# Fitting a nanobody to ribosomal protein uL24

How do you grip a surface crowded with lysines and arginines? Their charged tips can pair with acids, but burying a charge costs hydration, and their long stems and nonpolar neighbors also offer surface to cover. That is the problem posed by bacterial large ribosomal subunit protein uL24.

Every structure here is predicted, and every statement about binding rests on a computed assessment of the interface, not a measurement.

Target: MNLKAKKRMAAAVPRVHFKKGDTVIVLSGEDKRKTGKVLQVLPGSGRALVEGIRMVKKHMRKTQDNPKGGIVEKEAPLPVCKLRLFDPAHKAAGKTA

Starting nanobody (VHH): QVQLQESGGGLVQPGGSLRLSCAASGDISGILYFGWYRQAPGHQRELVAVKFSDGGTEYTESVKGRFTISRDNARKMVYLQMNSLKPEDTAVYYCNAEELPEGGDYDDAADYWGQGTQVTVSS

The predicted pose of the binder on its target:
Amino acid sequence: MNLKAKKRMAAAVPRVHFKKGDTVIVLSGEDKRKTGKVLQVLPGSGRALVEGIRMVKKHMRKTQDNPKGGIVEKEAPLPVCKLRLFDPAHKAAGKTA
Amino acid sequence: QVQLQESGGGLVQPGGSLRLSCAASGDISGILYFGWYRQAPGHQRELVAVKFSDGGTEYTESVKGRFTISRDNARKMVYLQMNSLKPEDTAVYYCNAEELPEGGDYDDAADYWGQGTQVTVSS
Repeated sequence: MNLKAKKRMAAAVPRVHFKKGDTVIVLSGEDKRKTGKVLQVLPGSGRALVEGIRMVKKHMRKTQDNPKGGIVEKEAPLPVCKLRLFDPAHKAAGKTA
Repeated sequence: QVQLQESGGGLVQPGGSLRLSCAASGDISGILYFGWYRQAPGHQRELVAVKFSDGGTEYTESVKGRFTISRDNARKMVYLQMNSLKPEDTAVYYCNAEELPEGGDYDDAADYWGQGTQVTVSS
């Protein structure tokens, strides 16, 4: 039996939620250990957009609404399971119990 | 397992400077960030500064421009340079780190604290 997995289930922080403006740390993948501010949470897909992380180039085609087109850099969504919330207010309560 | 020990606190006059040090022991390869918190009498403990492993920093507004957090990975040291000190900076200062062990996930993070060092700015 994996004691760490059992202890994690019993002692884990049960509630982690991100909102716009929160600072998060990427835990895995190409952007591991990068930090950034949450731009948007996408709850239907379990993902979030994080400022400056997973920047991709998109070719904007010319349309009636956007006749110039061009190349735009935008953040691609990250799974929330790859993100750790930096929550200093939780630690600042002054009492651990 | 990480242990943290602060040093460098003391008594200083307003406008003076102090440099706090935090010595980390153990394996720090899984540390997500180091931070400094402080607690004054009658107040909640508050974030002062944080240094993320990607080099990013955040500071509480009241210390911005006066305090600088830095990190020396070779020596396993974290520093807080405190300049232009004011009486309201009087507090116990705590070193903090959060670790995600290799192979761990969101719920495996571990939180470490030092015992604190007193900084007193005379009025």

Numbering is sequential along each chain, not an antibody scheme. All swaps are in the binder, and each variant is made from and compared with the baseline, the best design so far.

## 1. Gly30Asn and Ala109Leu

Predicted binding is stronger, and this pair becomes the baseline. Both old residues only graze the target. In CDR1, Asn30 now hydrogen bonds to and rests against target Arg33, while Leu109 in CDR3 leans on target Arg84. Covering more of either arginine could explain the gain.

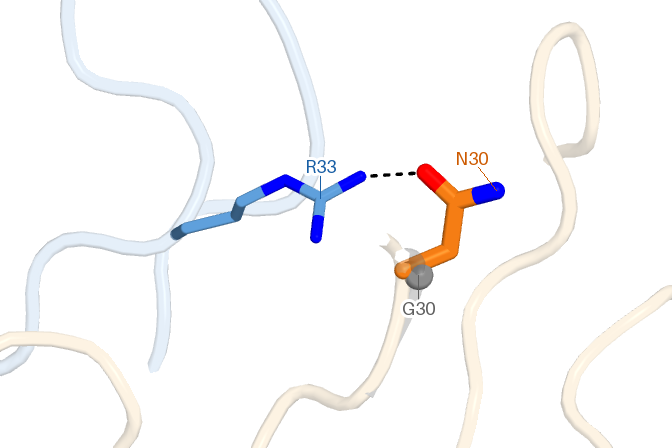
Gly30Asn beside target Arg33, with the old side chain gray, the new one orange and the target blue. Dashes in these pictures mark polar contacts in a single prediction; the text follows the consensus of the predictions, so the two can differ.

## 2. Asp54Ala and Leu100Tyr

This variant is predicted to bind more weakly. Asp54 in CDR2 hydrogen bonds to target Thr35, including its backbone; alanine loses those bonds and sits against target Arg33 and Lys34. CDR3 position 100 touches target Leu27 either way, so the missing bonds are the likelier cause.

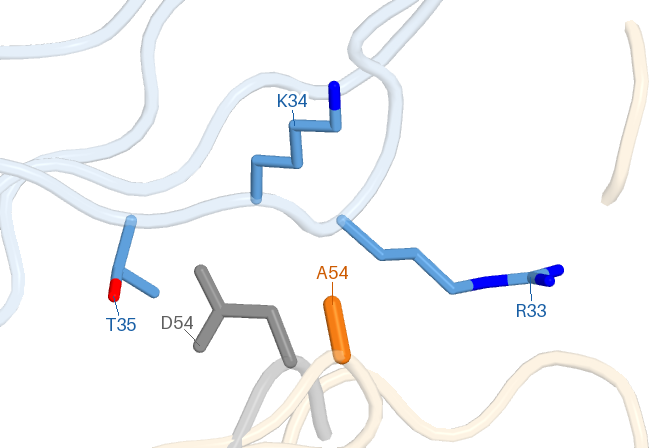
Asp54Ala with target Arg33, Lys34 and Thr35.

## 3. Val50Leu and Glu98Asp

The pair is computed to be strongly unfavorable, with no reliable binding arrangement. In the baseline, CDR2's Val50 contacts target Phe86 and CDR3's Glu98 forms a salt bridge with target Arg84. Leucine may crowd the ring, or the shorter acid may fall short.

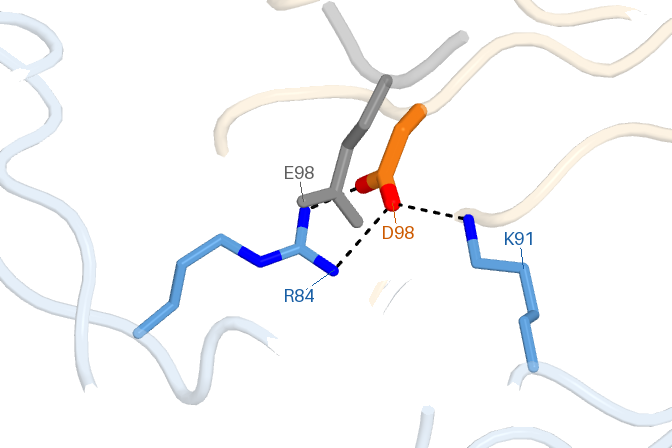
Glu98Asp with target Arg84 and Lys91.

## 4. Ser53Gln and Glu102Trp

Predicted binding is much weaker, and the model cannot place the binder with confidence. Ser53 in CDR2 only brushes target Arg33, as Glu102 in CDR3 does target Lys32 and Arg33. Such light contacts leave the result unexplained, though added bulk is a possibility.

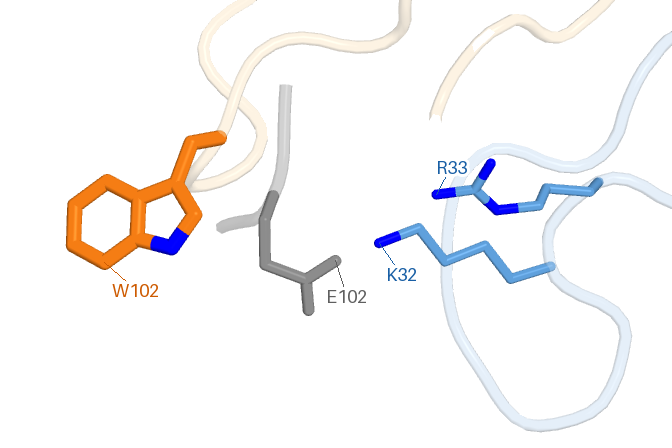
Glu102Trp, laid onto the baseline pose, with target Lys32 and Arg33.

## 5. Asn30Thr and Glu58Gln

Predicted binding is essentially unchanged, so the baseline stays. Thr30 keeps contact with target Arg33 through a backbone hydrogen bond. In CDR2, Gln58 retains the hydrogen bond to target Thr23 but gives up the salt bridge to target Lys37, which therefore seems dispensable here.

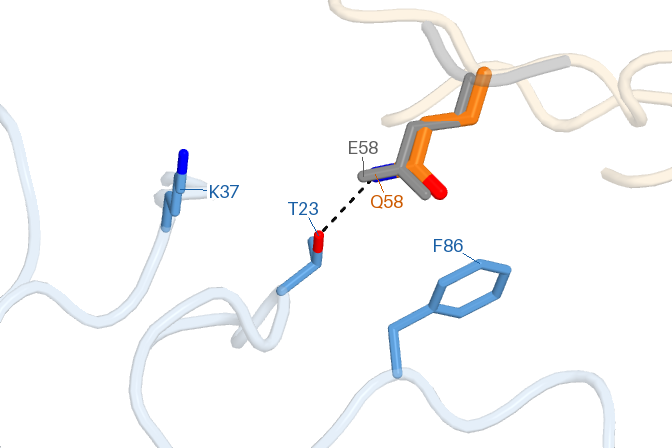
Glu58Gln with target Thr23, Lys37 and Phe86.

## 6. Asn30Glu and Ser53Asp

This variant is predicted to bind about as tightly as the baseline and is not kept. Glu30 trades asparagine's hydrogen bond for salt bridges to target Lys32 and Arg33, and Asp53 also pairs with that arginine. The new attractions may merely repay the cost of shedding water.

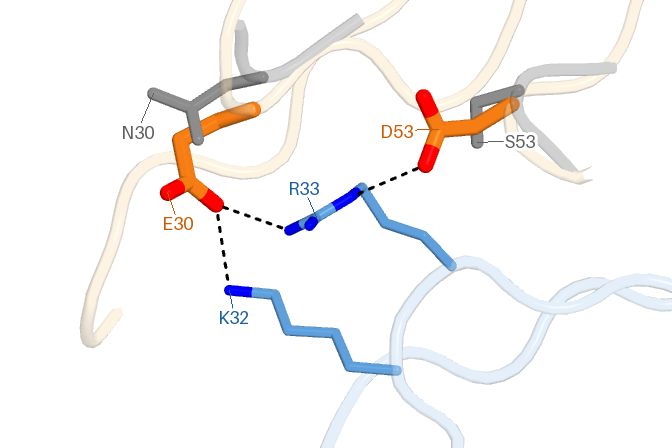
Asn30Glu and Ser53Asp with target Lys32 and Arg33.

## 7. Ile31Gly and Glu102Arg

Together these swaps are computed to be very unfavorable. CDR1 position 31 hardly meets target Arg33 before or after, and Arg102 finds no lasting partner. The binder shifts, and its Tyr106 comes off target Arg84. Glycine may loosen the loop, or the basic surface may repel arginine.

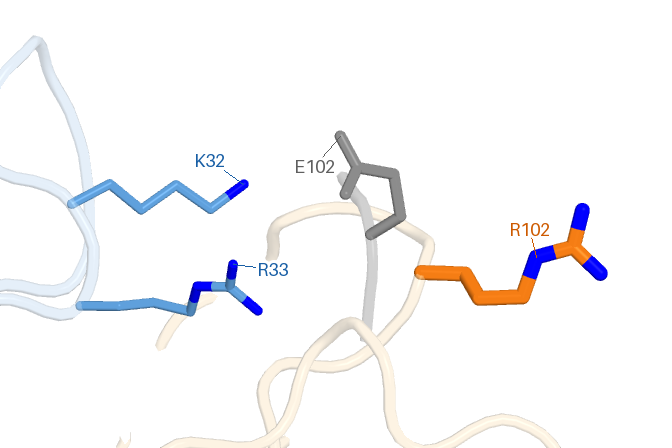
Glu102Arg with target Lys32 and Arg33.

## 8. Ser53Ala and Asp107Gly

The variant is predicted to bind more tightly, and both swaps carry forward. Ala53 settles against target Arg33, which serine only skimmed, and binder Leu32 joins it. A methyl group plausibly suits the arginine's stem. CDR3 position 107 has no persistent contact either way, so any contribution is probably indirect.

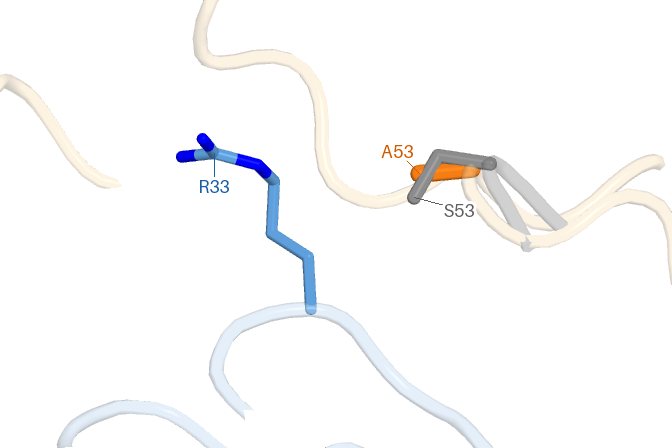
Ser53Ala beside target Arg33.

## 9. Val50Leu and Asp54Tyr

Predicted binding falls far below the baseline. Leu50 still touches target Phe86, but Tyr54 loses aspartate's bond to the target Thr35 backbone. The binder moves, its Leu47 leaving target Phe86 and its Phe52 leaving target Ile25. Either larger side chain could be disturbing this hydrophobic contact.

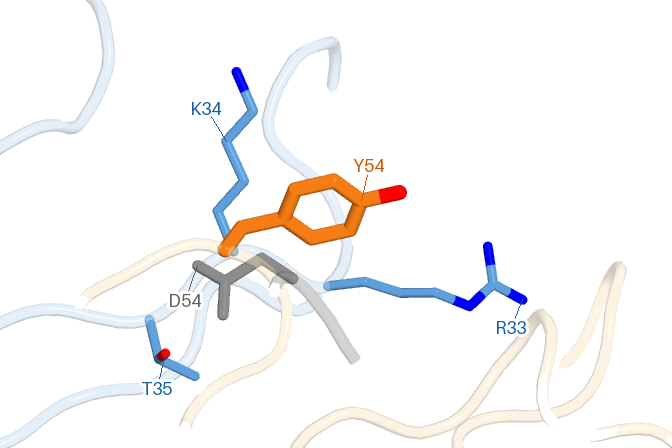
Asp54Tyr with target Arg33, Lys34 and Thr35.

## 10. Gly103Leu and Asp111Asn

This CDR3 pair is predicted to bind much more weakly. Asn111 reduces a salt bridge with target Lys91 to a hydrogen bond and loses contact with target Thr96. That suggests the charge matters, although replacing Gly103 could strain the loop, even with neither residue there steadily touching the target.

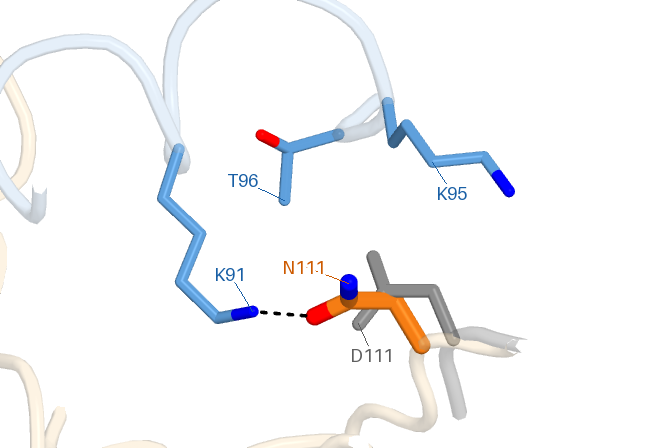
Asp111Asn with target Lys91, Lys95 and Thr96.

## 11. Tyr33Ile and Phe52Met

Predicted binding is far weaker, and no trustworthy pose emerges. Both original rings, in CDR1 and CDR2, cover target Ile25 and Phe86. Tyr33 also hydrogen bonds to target Lys91, while Phe52 reaches target Thr23 and Thr35. Hydrophobicity alone apparently cannot replace at least one of these aromatics.

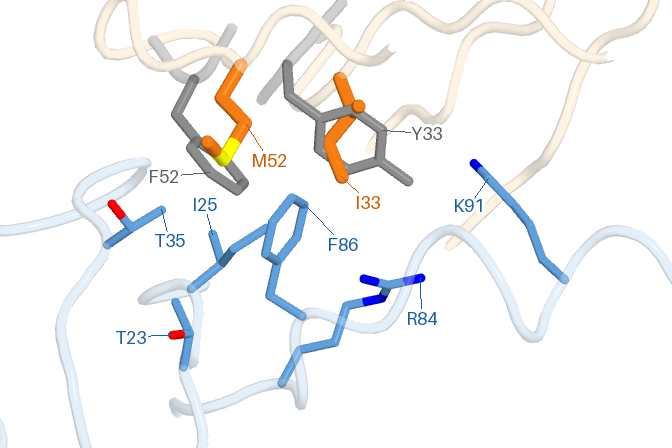
Tyr33Ile and Phe52Met with target Thr23, Ile25, Thr35, Phe86 and Lys91.

## 12. Asp54Leu and Asp111Arg

The combination is computed to be highly unfavorable. Leu54 bonds to target Thr35 only backbone to backbone. Arg111 forfeits the salt bridge to target Lys91 and lies near target Arg84, where repulsion is likely. The pose shifts, and binder Tyr33 and Tyr37 lose their hydrogen bond and packing, respectively, with that lysine.

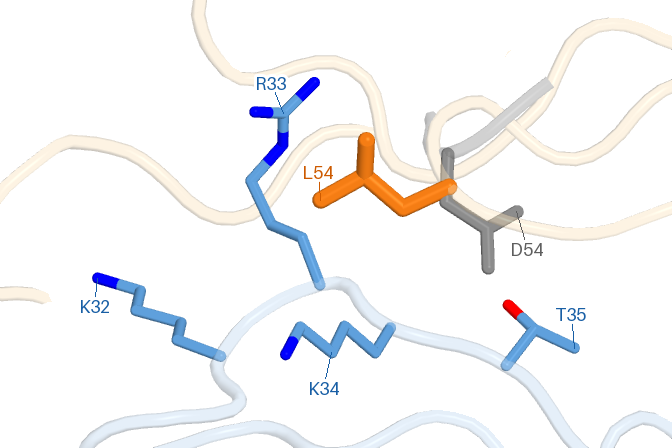
Asp54Leu with target Lys32, Arg33, Lys34 and Thr35.

## 13. Tyr33Gln and Tyr106Trp

Much weaker binding is predicted, without a dependable pose. Glutamine lacks the ring that covers target Ile25 and Phe86. In CDR3, tryptophan lacks tyrosine's hydroxyl and may be too bulky among target Val13, Pro14, Leu27 and Arg84. Either swap could be responsible.

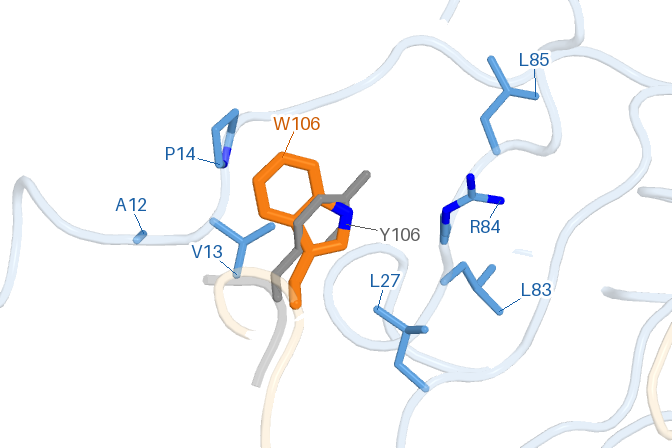
Tyr106Trp with target Val13, Pro14, Leu27 and Arg84.

## 14. Gly107Asp and Asp111Glu

Here predicted binding is weaker. The restored Asp107 touches target Lys7. Glu111 preserves the salt bridge to target Lys91 but loses contact with target Thr96, and binder Tyr106 leaves target Pro14. The acid's length may matter, or the loop may prefer glycine at 107.

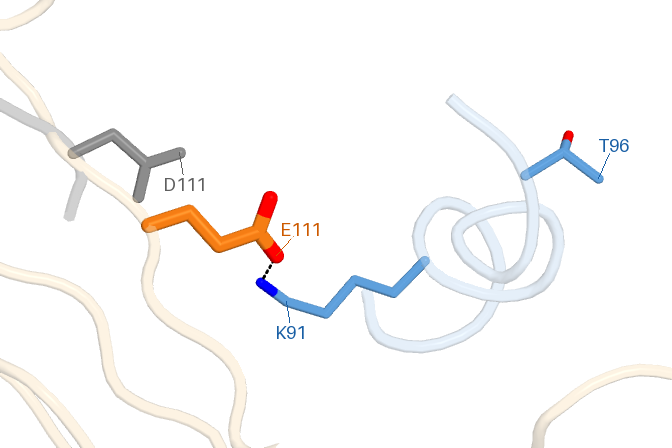
Asp111Glu with target Lys91 and Thr96.

## 15. Leu32Asp and Asp111Trp

These swaps are computed to be severely unfavorable, leaving the binder's placement uncertain. CDR1's Leu32 normally lies against target Ile25 and Arg33, and an acid seems a poor partner for isoleucine. Tryptophan, meanwhile, cannot supply the salt bridge to target Lys91.

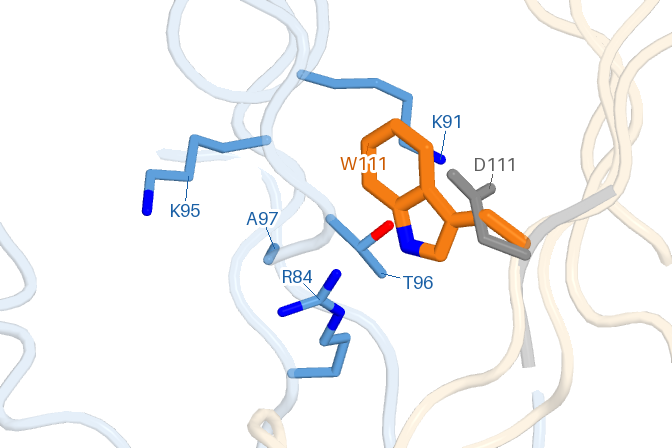
Asp111Trp, laid onto the baseline pose, with target Arg84, Lys91 and Thr96.

## 16. Gly56Lys and Tyr106Lys

Tighter binding is predicted, making this the new baseline. In CDR2, Lys56 reaches target Thr35 and hydrogen bonds to its backbone, where glycine had no stable contact. Lys106 gives up tyrosine's contacts with target Val13, Pro14 and Arg84, keeps target Leu27, and bonds to the backbone of target Val80 and Leu83.

Backbone carbonyls can accommodate an ammonium group, which may explain a gain on so basic a target, even as binder Asn30 loses its hydrogen bond. The two lysines' contributions cannot be separated.

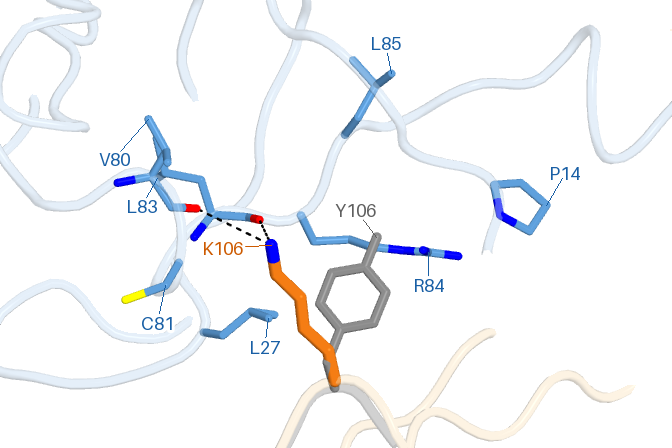
Tyr106Lys with target Leu27, Val80, Leu83 and Arg84.

## 17. Asn30Arg and Tyr33Arg

This variant is predicted to bind far more weakly. Position 30 only grazes target Arg33 in either form. The binder's new Arg33 keeps target Phe86 but loses target Ile25 and Lys91. The pose changes and binder Asp111's salt bridge breaks, suggesting that tyrosine helps organize the contacts around target Lys91.

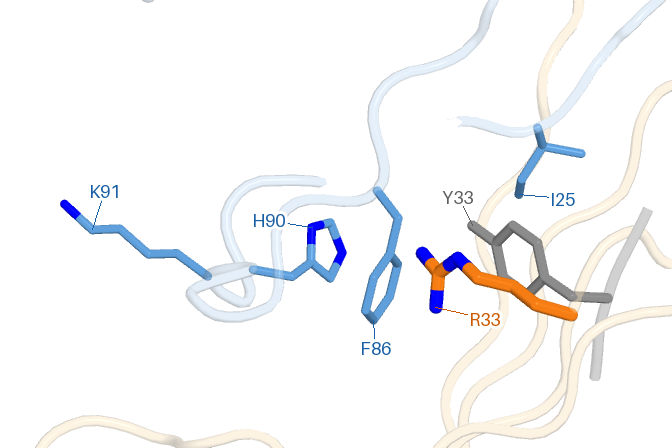
Tyr33Arg with target Ile25, Phe86 and Lys91.

## 18. Phe52Glu and Glu58Met

Predicted binding drops sharply. Glu52 hydrogen bonds to target Thr35 but abandons target Thr23 and Ile25. Met58 exchanges its polar bonds for contact with target Phe86 and Pro88. Since variant 5 tolerated a neutral residue at 58, replacing the Phe52 ring with a charge is the stronger suspect.

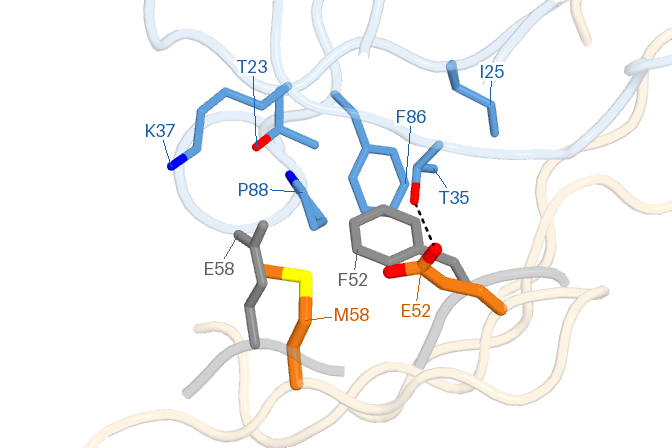
Phe52Glu and Glu58Met with target Thr23, Ile25, Thr35, Lys37, Phe86 and Pro88.

## 19. Ile31Asp and Asp54Tyr

The pair is computed to be markedly unfavorable. Asp31 gains a backbone hydrogen bond to target Arg33, but Tyr54 again loses the bond to target Thr35. Binder Lys56 loses its bond there too, and binder Glu58 leaves target Thr23. Tyrosine probably unsettles this stretch of CDR2.

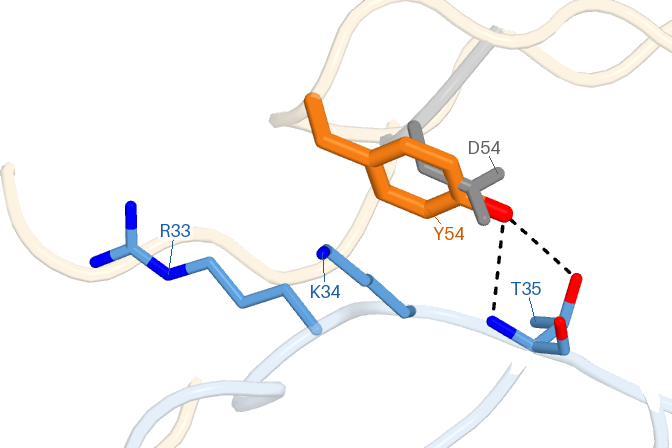
Asp54Tyr with target Arg33, Lys34 and Thr35.

## What the predictions favor

The best design is variant 16, carrying Gly30Asn, Ser53Ala, Gly56Lys, Tyr106Lys, Asp107Gly and Ala109Leu. Its modelled interface is confident, and it is predicted to bind far more tightly than the start.

Final sequence: QVQLQESGGGLVQPGGSLRLSCAASGDISNILYFGWYRQAPGHQRELVAVKFADGKTEYTESVKGRFTISRDNARKMVYLQMNSLKPEDTAVYYCNAEELPEGGDKGDLADYWGQGTQVTVSS

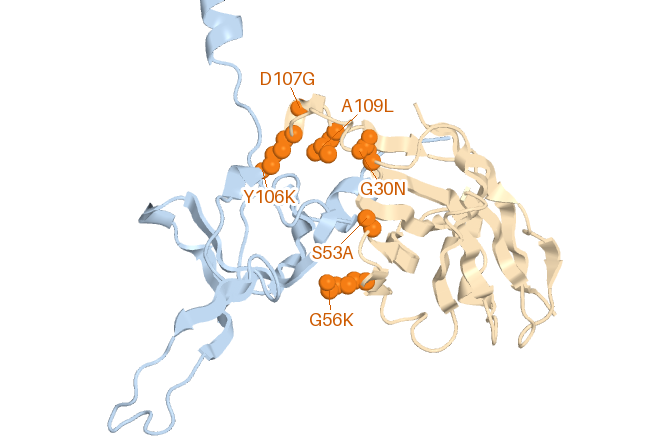
The final complex, with the target pale blue, the binder pale orange and the changed side chains as orange spheres.

All swaps came in pairs, so single-position preferences are inferences. The predictions favor aromatic binder Tyr33 and Phe52 over target Ile25 and Phe86, flanked by Leu32, Val50 and framework Leu47. Target Lys91 appears to want a short acid at binder position 111, supported by hydrogen bonds from binder Tyr33 and Asn96 and packing from framework Tyr37 and Trp113.

Around that core, the favored binder has Asp54 and Lys56 bonding to the target Thr35 backbone, Glu98 and Leu109 meeting target Arg84, small Ala53 against target Arg33, and flexible Gly107. Its Lys106 suggests that positive charge is acceptable where backbone oxygens can receive it.

The predictions argue against losing either central aromatic, replacing Asp54 or Asp111, enlarging Val50, or putting arginine near the target's basic side chains. Extra salt bridges around target Lys32 and Arg33 bring no computed gain, so preserve the ring packing and backbone hydrogen bonds before adding acids.